# Mutational analysis of a nanobody against a Trueperaceae aminotransferase

The target is an aminotransferase class I/II-fold pyridoxal phosphate-dependent enzyme from a Trueperaceae bacterium.

Target sequence: MALAVPLAARVGLLQNVSGNGGAGAEIAVPASARDASIAALDRGETHYTDRPGILPLRQSVADALRARHDVEIDAGKGVVITCGVIEARFVAIQQLVPAGSGTVVALSHPERIAAACVVRDVRLVGPDADVQGPAIVYLTSDTPAETRDPWLARAAEEGWAIVFEAAEESGFHPASAGLADATVTVGGIGFDQGLEAWRVGFLAAPAATAGPLRDFKQSLTLCTTNLSQWGALALMEERA

Starting nanobody, numbered sequentially along the chain: EVQLVESGGGLVQAGGSLRLSCVASGITRKLVVMAWYRQPPGNERDWVATIVFYYPEYADSVKGRFTVSRDNAKNTLYLQMNSLEPEDTATYYCWDDTRKIWGQGTLVTVSS

Predicted complex (target, then binder):
């Protein structure tokens, strides 16, 4: 039986965990992102955005996926701006795999989704496991093809969702294997570019798949921070 | 080449139950987003339920009474309809959202 940790003990644990102090990103916030966020502030962008995020940023994500991976995503219905990639992973895991009975097969980097799987009450396994029942496949841009390809074929055969974590550099996307309609793409915006701490990420999927993810994200965190989105947009436009 | 065939419709008394099936044939890759719609006599087609992989969503009018599920081994989508009311009388259609195709429909009649 797992019991809740008492409040006093949880307060002490938080203090101990944060004893690292001062360790942070050494990369400066790009001037384009800083200036865009200041300009947004000056024009009054201090309210909620559209729940899935500001449309120009969602459009930039869709455009990037098309340019990089030849993936067509409806920006208005298929892209959700998230509080970093961690939220995108979490939302996908909470919505795409059945609690209690489901399995997440992590082909790479299981540590990135371990907490989400615990919260969802699902098995988290690697590529060597024998998987029965409802499942999804999680993979990243750096998952080796010899591991990836059999599991994507299995996902196609079973009708499982694929959660693909895209990196900035170009590379494989499940769409090139004909699996765009089963794939939820997640990623960060501005990672290693000085915006990591601004917590901007995305999920992108076909409109019907994205709908439940958007609705869950809104119930969880409403919209992603307004000013961070404007900074992220400037960075994406600069790098386009 | 992909076909959706609904079955399980019929006449049932109010308060009764029916289970509809929608069997997909001619598929090379499994169905991932599927829905049920219904068309009452003389009316337009209304959304009933959608299942996205394993997660269902329901129209407010059927929540708690209807359950959508799938059996991927049989390429089959189900709609379990409980506590049926005369207002549930309609032709029920299966929809494959990925491929944008409809089934031919199965008639459900709920008598008073």
């Amino acid at each position: 039986m797992a019991l809740a940790v008492p409040l006093a003990a949880r307060v002490g644990l938080l203090q101990n965990v944060s004893g690292n102090g001062g360790a942070g990103a050494e990369i400066a916030v790009p001037a384009s992102a800083r200036d865009a966020s200041i300009a947004a502030l000056d024009r009054g962008e201090t309210h909620y955005t559209d729940r899935p995020g500001i449309l120009p940023l969602r459009q930039s994500v869709a455009d990037a996926l098309r340019a990089r991976h030849d993936v067509e995503i409806d920006a208005g219905k298929g892209v959700v701006i998230t509080c970093g990639v961690i939220e995108a992973r979490f939302v996908a895991i909470q919505q795409l795999v059945p609690a209690g009975s489901g399995t997440v097969v992590a082909l790479s980097h299981p540590e990135r989704i371990a907490a989400a799987c615990v919260v969802r009450d699902v098995r988290l396994v690697g590529p060597d496991a024998d998987v029965q029942g409802p499942a999804i496949v999680y993979l990243t841009s750096d998952t080796p093809a010899e591991t990836r390809d059999p599991w994507l074929a299995r996902a196609a055969e079973e009708g499982w969702a694929i959660v693909f974590e895209a990196a900035e550099e170009s590379g494989f996307h499940p769409a090139s294997a004909g699996l765009a309609d089963a794939t939820v793409t997640v990623g960060g915006i501005g990672f290693d570019q000085g915006l990591e701490a601004w917590r901007v990420g995305f999920l992108a999927a076909p409109a019907a798949t994205a709908g439940p993810l958007r609705d869950f994200k809104q119930s969880l965190t409403l919209c992603t921070t307004n000013l961070s989105q404007w900074g992220a947009l400037a960075l994406m436009e600069e790098r386009a | 080449e992909v076909q959706l065939v609904e079955s399980g419709g019929g006449l049932v008394q109010a308060g009764g139950s029916l289970r509809l099936s929608c069997v997909a044939s001619g598929i090379t890759r499994k169905l991932v987003v599927m829905a049920w719609y219904r068309q009452p006599p003389g009316n337009e087609r209304d959304w009933v339920a959608t299942i996205v992989f394993y997660y269902p969503e329901y129209a407010d009018s059927v929540k708690g009474r209807f359950t959508v599920s799938r059996d991927n081994a049989k390429n089959t989508l189900y709609l379990q309809m409980n506590s049926l009311e005369p207002e549930d009388t309609a032709t029920y259609y299966c929809w494959d959202d990925t491929r944008k195709i409809w089934g031919q429909g199965t008639l459900v009649t709920v008598s008073s």

All structures and binding changes described here are computed predictions, not measurements.

(1) With Y55->V in CDR2, the binder's hold on the target is predicted to tighten. The tyrosine lies against target Q95, L96, V97 and R120, hydrogen bonding to R120 and the V97 backbone. Valine gives up these bonds and rests on L96, V97 and P98, a nonpolar patch that plausibly suits a compact hydrophobic side chain. Elsewhere, binder Y54 gains a hydrogen bond to the target E158 backbone and binder E57 is no longer near the like-charged D215, although binder R29 loses its salt bridge to D181. This mutant becomes the current lead.

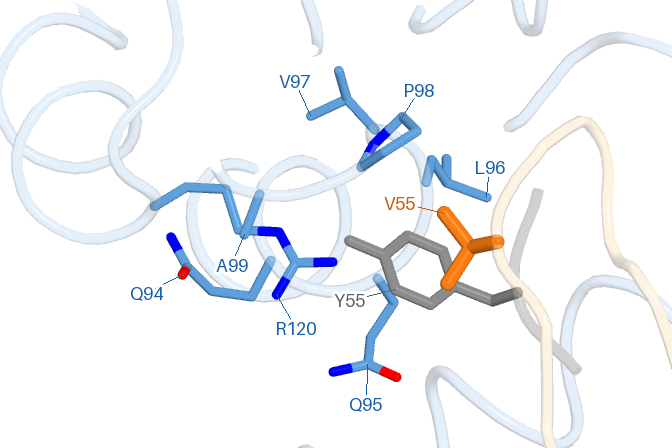
Y55->V near target L96, V97, P98 and R120, with the old side chain in gray, the new one in orange and target residues in blue. These views use one predicted model apiece and draw its polar contacts as dashes; the text follows the consensus of the predictions, so the two can differ.

(2) When F53->I is made in CDR2, predicted recognition of the target deteriorates sharply. The phenylalanine sits against target L96, W160, A161 and A182, a hydrophobic site formed by helix and loop residues. The mutant cannot be placed reliably on the target, so its contacts are unknown. Isoleucine is also nonpolar, but its shorter, branched shape probably cannot replace the flat ring. F53 is retained.

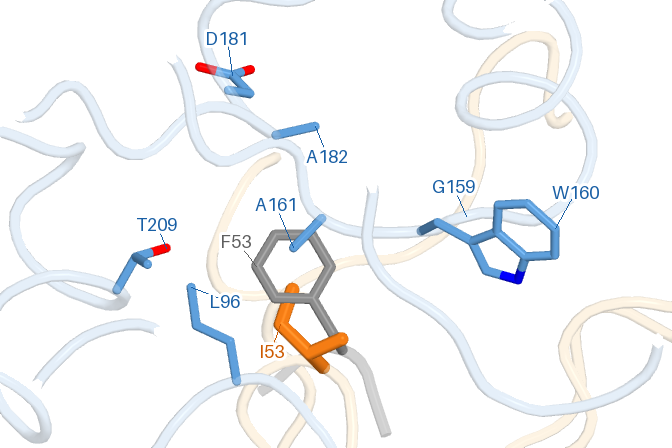
F53->I beside target L96, W160, A161 and A182.

(3) The mutant combining K30->Y in CDR1 with V55->L has a predicted affinity similar to that of the current lead. Binder K30 touches target E157 and G159, and tyrosine stays on this stretch, at E158 and G159. Leucine leaves the L96 to P98 patch for Q95 and P212. Binder V32 gains packing on D181 and A182, but the Y54 hydrogen bond disappears and E57 again approaches D215. Gains and losses may cancel, and neither mutation is kept.

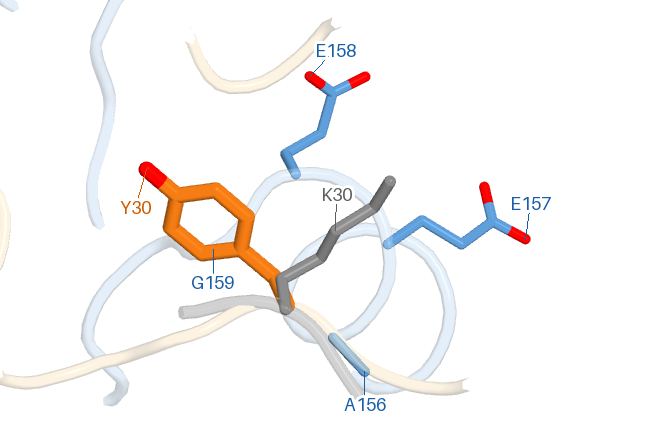
K30->Y alongside target E157, E158 and G159.

(4) F53->Q greatly weakens predicted affinity. The model finds no dependable binding arrangement to succeed the ring's packing on target L96, W160, A161 and A182. Glutamine offers less nonpolar surface, and its amide would probably be poorly satisfied among these side chains. The current lead stands.

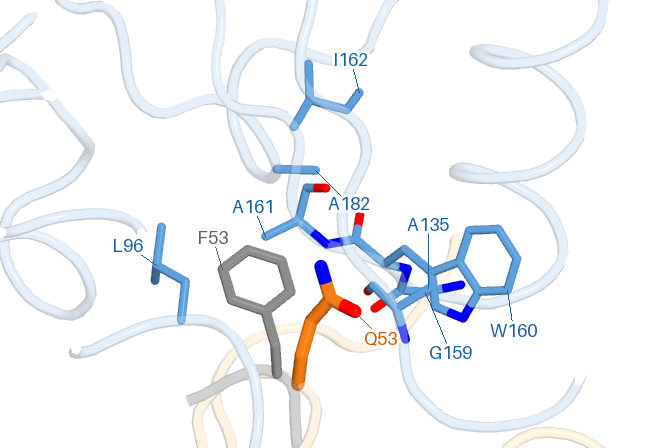
F53->Q, laid onto the earlier design's pose, near target L96, W160, A161 and A182.

(5) With V32->R in CDR1 and E57->K in CDR2, the binder is expected to outbind the current lead. V32 only grazes target D181, whereas arginine packs on D181 and A182 and forms a salt bridge with D181. E57 has no persistent partner, while lysine pairs with target D215. Binder R29 loses its contacts with G178. Both mutations place a positive charge by a target aspartate, a likely source of the gain, though their separate contributions are unresolved. Both are carried forward.

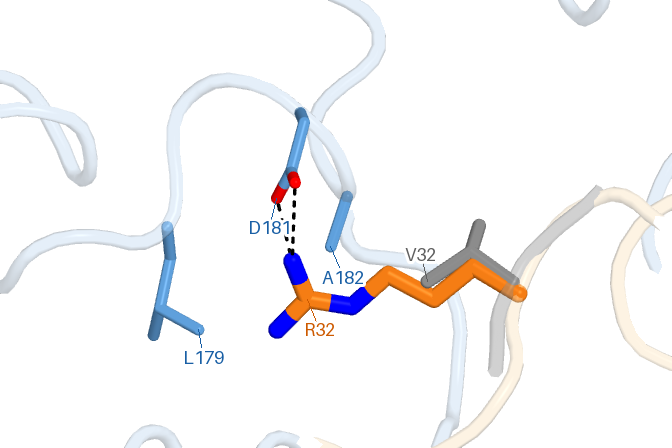
V32->R next to target L179, D181 and A182.

(6) If F53->M is present, the modelled hold on the target loosens greatly. The ring's contacts with target L96, W160, A161 and A182 give way to an interface too uncertain to describe. Methionine is hydrophobic and similar in volume, which suggests that the site also depends on a rigid aromatic shape. The mutation is discarded.

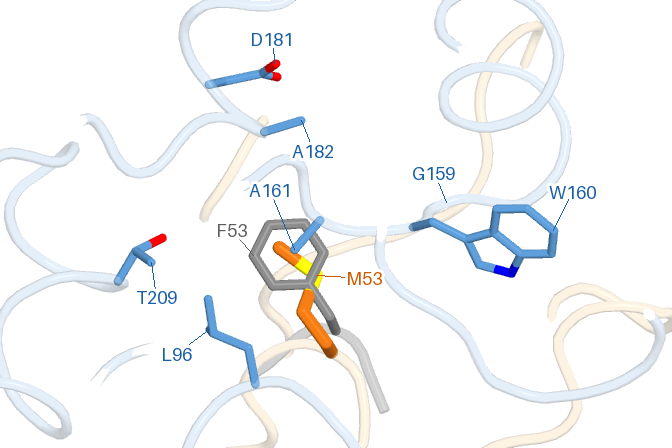
F53->M among target L96, W160, A161 and A182.

(7) Once D97->S is made in CDR3, predicted recognition improves. The aspartate packs on target A208, in a helix, and the smaller serine only brushes it. Binder V52 meanwhile shifts from target T209 to P212. Removing a charge beside a nonpolar residue may help, but the contacts do not clearly explain the gain. This mutant becomes the current lead.

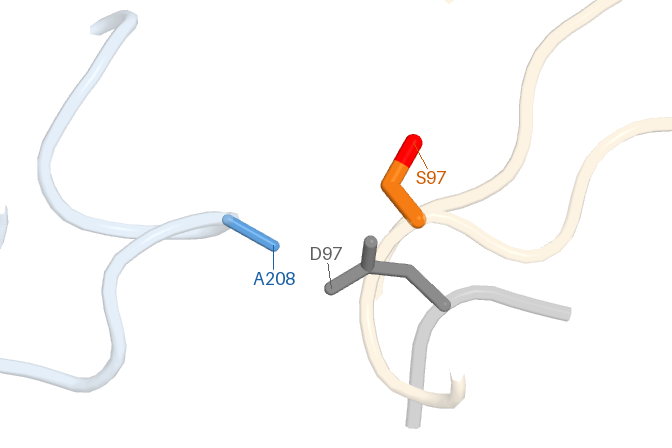
D97->S beside target A208.

(8) The F53->L mutant has far lower predicted affinity than the current lead. No credible placement emerges once the ring is removed from target L96, W160, A161 and A182. Leucine branches at the same carbon as phenylalanine, yet presumably lacks the reach and flat face needed here. The lead keeps F53.

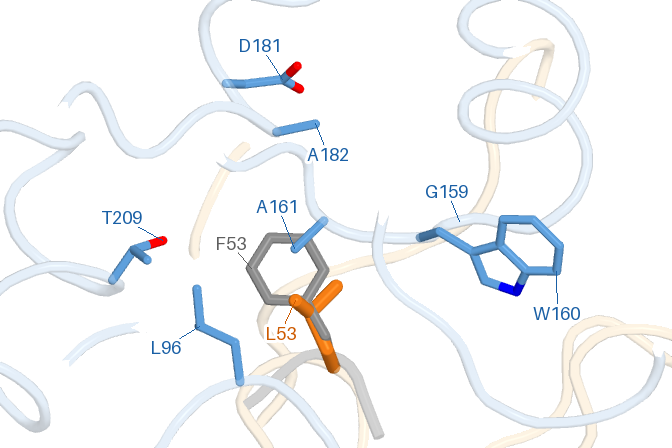
F53->L with target L96, W160, A161 and A182.

(9) F53->K severely weakens computed affinity. The mutant's position on the target is undetermined. Lysine would bring a charge to the site lined by target L96, W160, A161 and A182, none of which can pair with it, probably adding to the cost of losing the ring. It is not adopted.

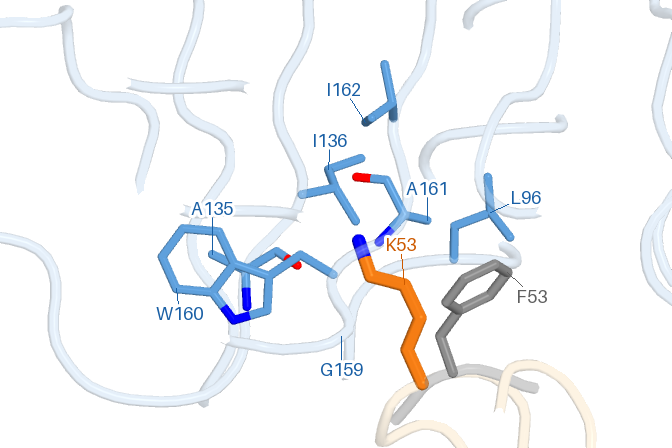
F53->K, superimposed on the earlier design's pose, near target L96, W160 and A161.

(10) With F53->L and Y54->R together, the binder is expected to fall far short of the current lead. Next to the F53 site, binder Y54 normally packs on target P98, P134 and W160 and hydrogen bonds to the E158 backbone. The double mutant yields no trustworthy complex. Since F53->L alone causes a large predicted loss, the effect of arginine cannot be judged. Neither mutation is kept.

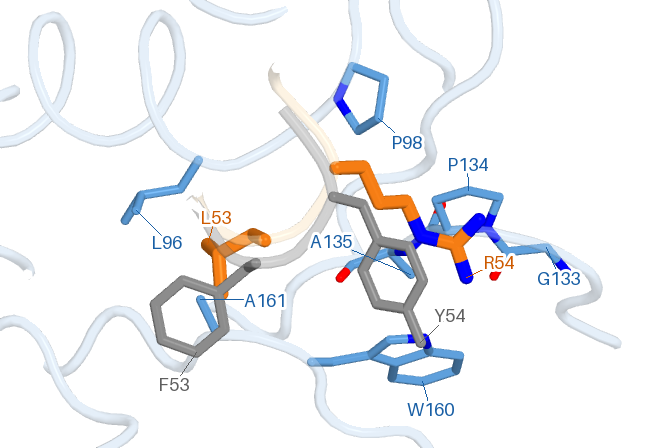
F53->L and Y54->R, laid onto the earlier design's pose, near target L96, P98, P134, W160 and A161.

(11) Where F53->R is present, the predicted hold loosens drastically. The model again settles on no reliable arrangement. Arginine ends in a flat group, but that group is charged and strongly hydrated, and is probably a poor substitute for a phenyl ring against target L96, W160, A161 and A182. The current lead is unchanged.

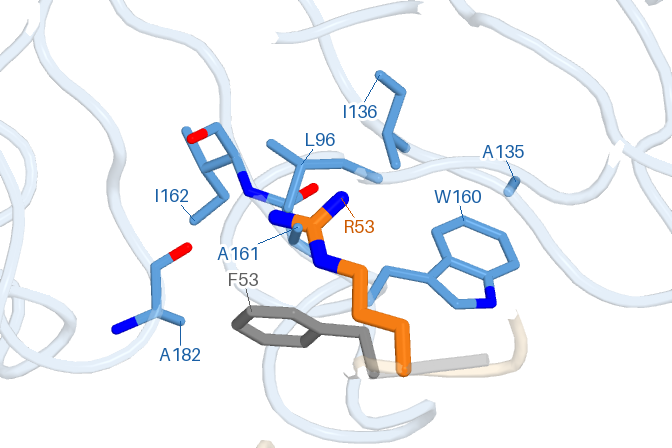
F53->R, superimposed on the earlier design's pose, near target L96, W160, A161 and A182.

(12) When L31->K and R32->T are made in CDR1, predicted recognition deteriorates. L31 only skims target G159, and lysine finds no lasting partner. Threonine makes marginal contact with D181 and A182 and loses the arginine's salt bridge. Binder framework residue N72 also loses its contacts with target E157 and E158. The missing salt bridge is a plausible cause, although neither mutation is tested alone. Both are dropped.

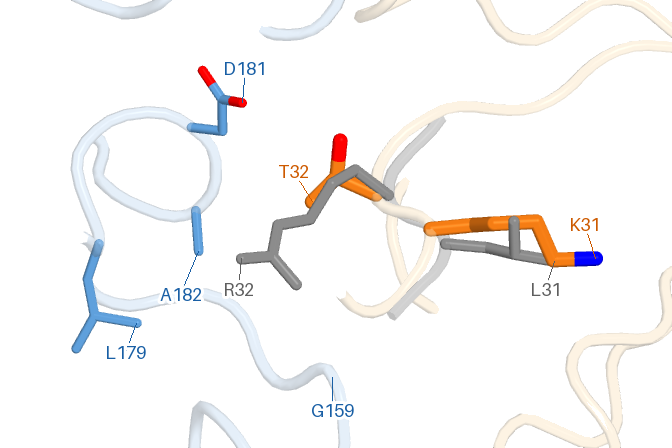
R32->T and L31->K near target G159, D181 and A182.

(13) The mutant carrying Y54->F and S97->E is similar to the current lead in predicted affinity. Phenylalanine preserves packing on target P98, P134 and W160 but cannot hydrogen bond to the E158 backbone. Glutamate restores fuller contact with A208, while binder K30 and N72 lose contacts at target E157 and E158. The Y54 hydroxyl appears dispensable and a negative charge at position 97 tolerable, unless the two mutations offset each other. The lead retains Y54 and S97.

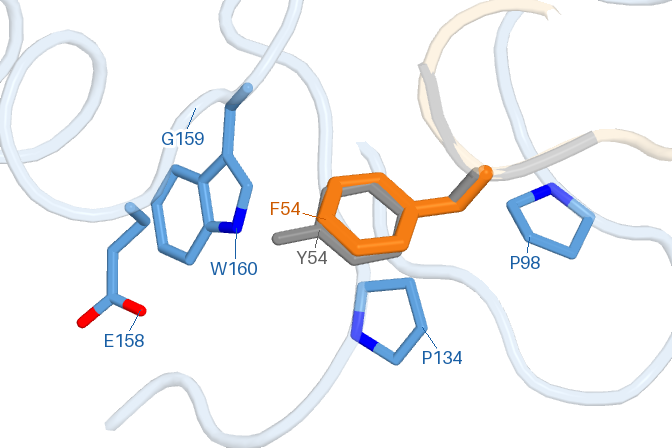
Y54->F against target P98, P134, E158 and W160.

(14) F53->M, now in the lead that carries S97, greatly weakens predicted affinity. This time contacts can be assigned: methionine touches only target A161, leaving L96, W160 and A182. Binder V55 gains contact with Q95, but K30 and N72 lose contacts at E157 and E158, and binder K100 approaches the like-charged target K77. This supports the inference that the ring spans the site in a way a flexible chain cannot. F53 stays.

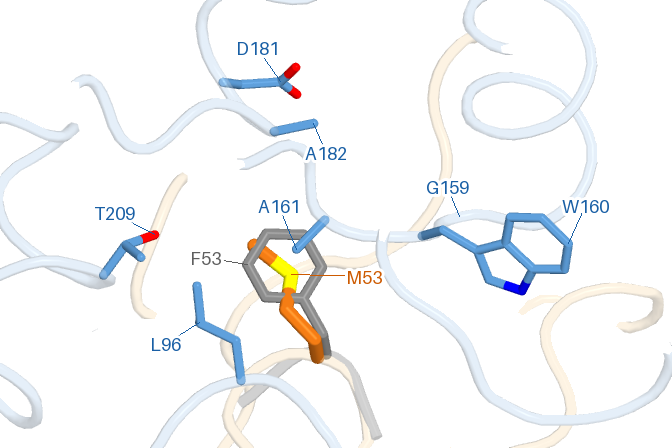
F53->M near target L96, W160, A161 and A182.

The best design is mutant 7, which carries Y55->V, V32->R, E57->K and D97->S. It is predicted to bind far better than the starting nanobody, and its interface is modelled with confidence.

Final sequence: EVQLVESGGGLVQAGGSLRLSCVASGITRKLRVMAWYRQPPGNERDWVATIVFYVPKYADSVKGRFTVSRDNAKNTLYLQMNSLEPEDTATYYCWDSTRKIWGQGTLVTVSS

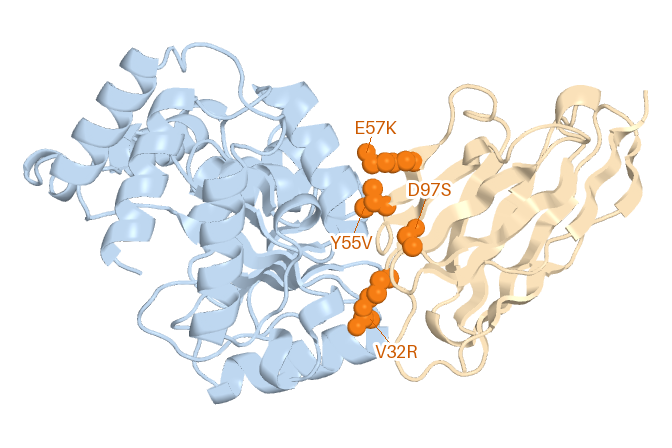
The final complex, with the target in pale blue, the binder in pale orange and the side chains that differ from the start as orange spheres.

Against this target, the predictions favor a hydrophobic CDR2 core. Binder position 53 needs phenylalanine against target L96, W160, A161 and A182. Every aliphatic, polar or charged replacement tried brings a large predicted loss, and other aromatics are untested. An aromatic ring at 54 fits against P98, P134 and W160, apparently with or without a hydroxyl. At 55, compact valine on L96, V97 and P98 is preferred to tyrosine.

Around this core, the predictions favor positive charge at binder positions 32 and 57, a preference established only for the pair. In the final model, R32 and R29 both form salt bridges with target D181, while K57 hydrogen bonds to Q95 instead of pairing with D215. Serine is preferred to aspartate at 97, near A208, though charge alone may not explain this. The main thing to avoid is replacing F53, and shortening R32 or returning an acid to position 57 also appears unwise.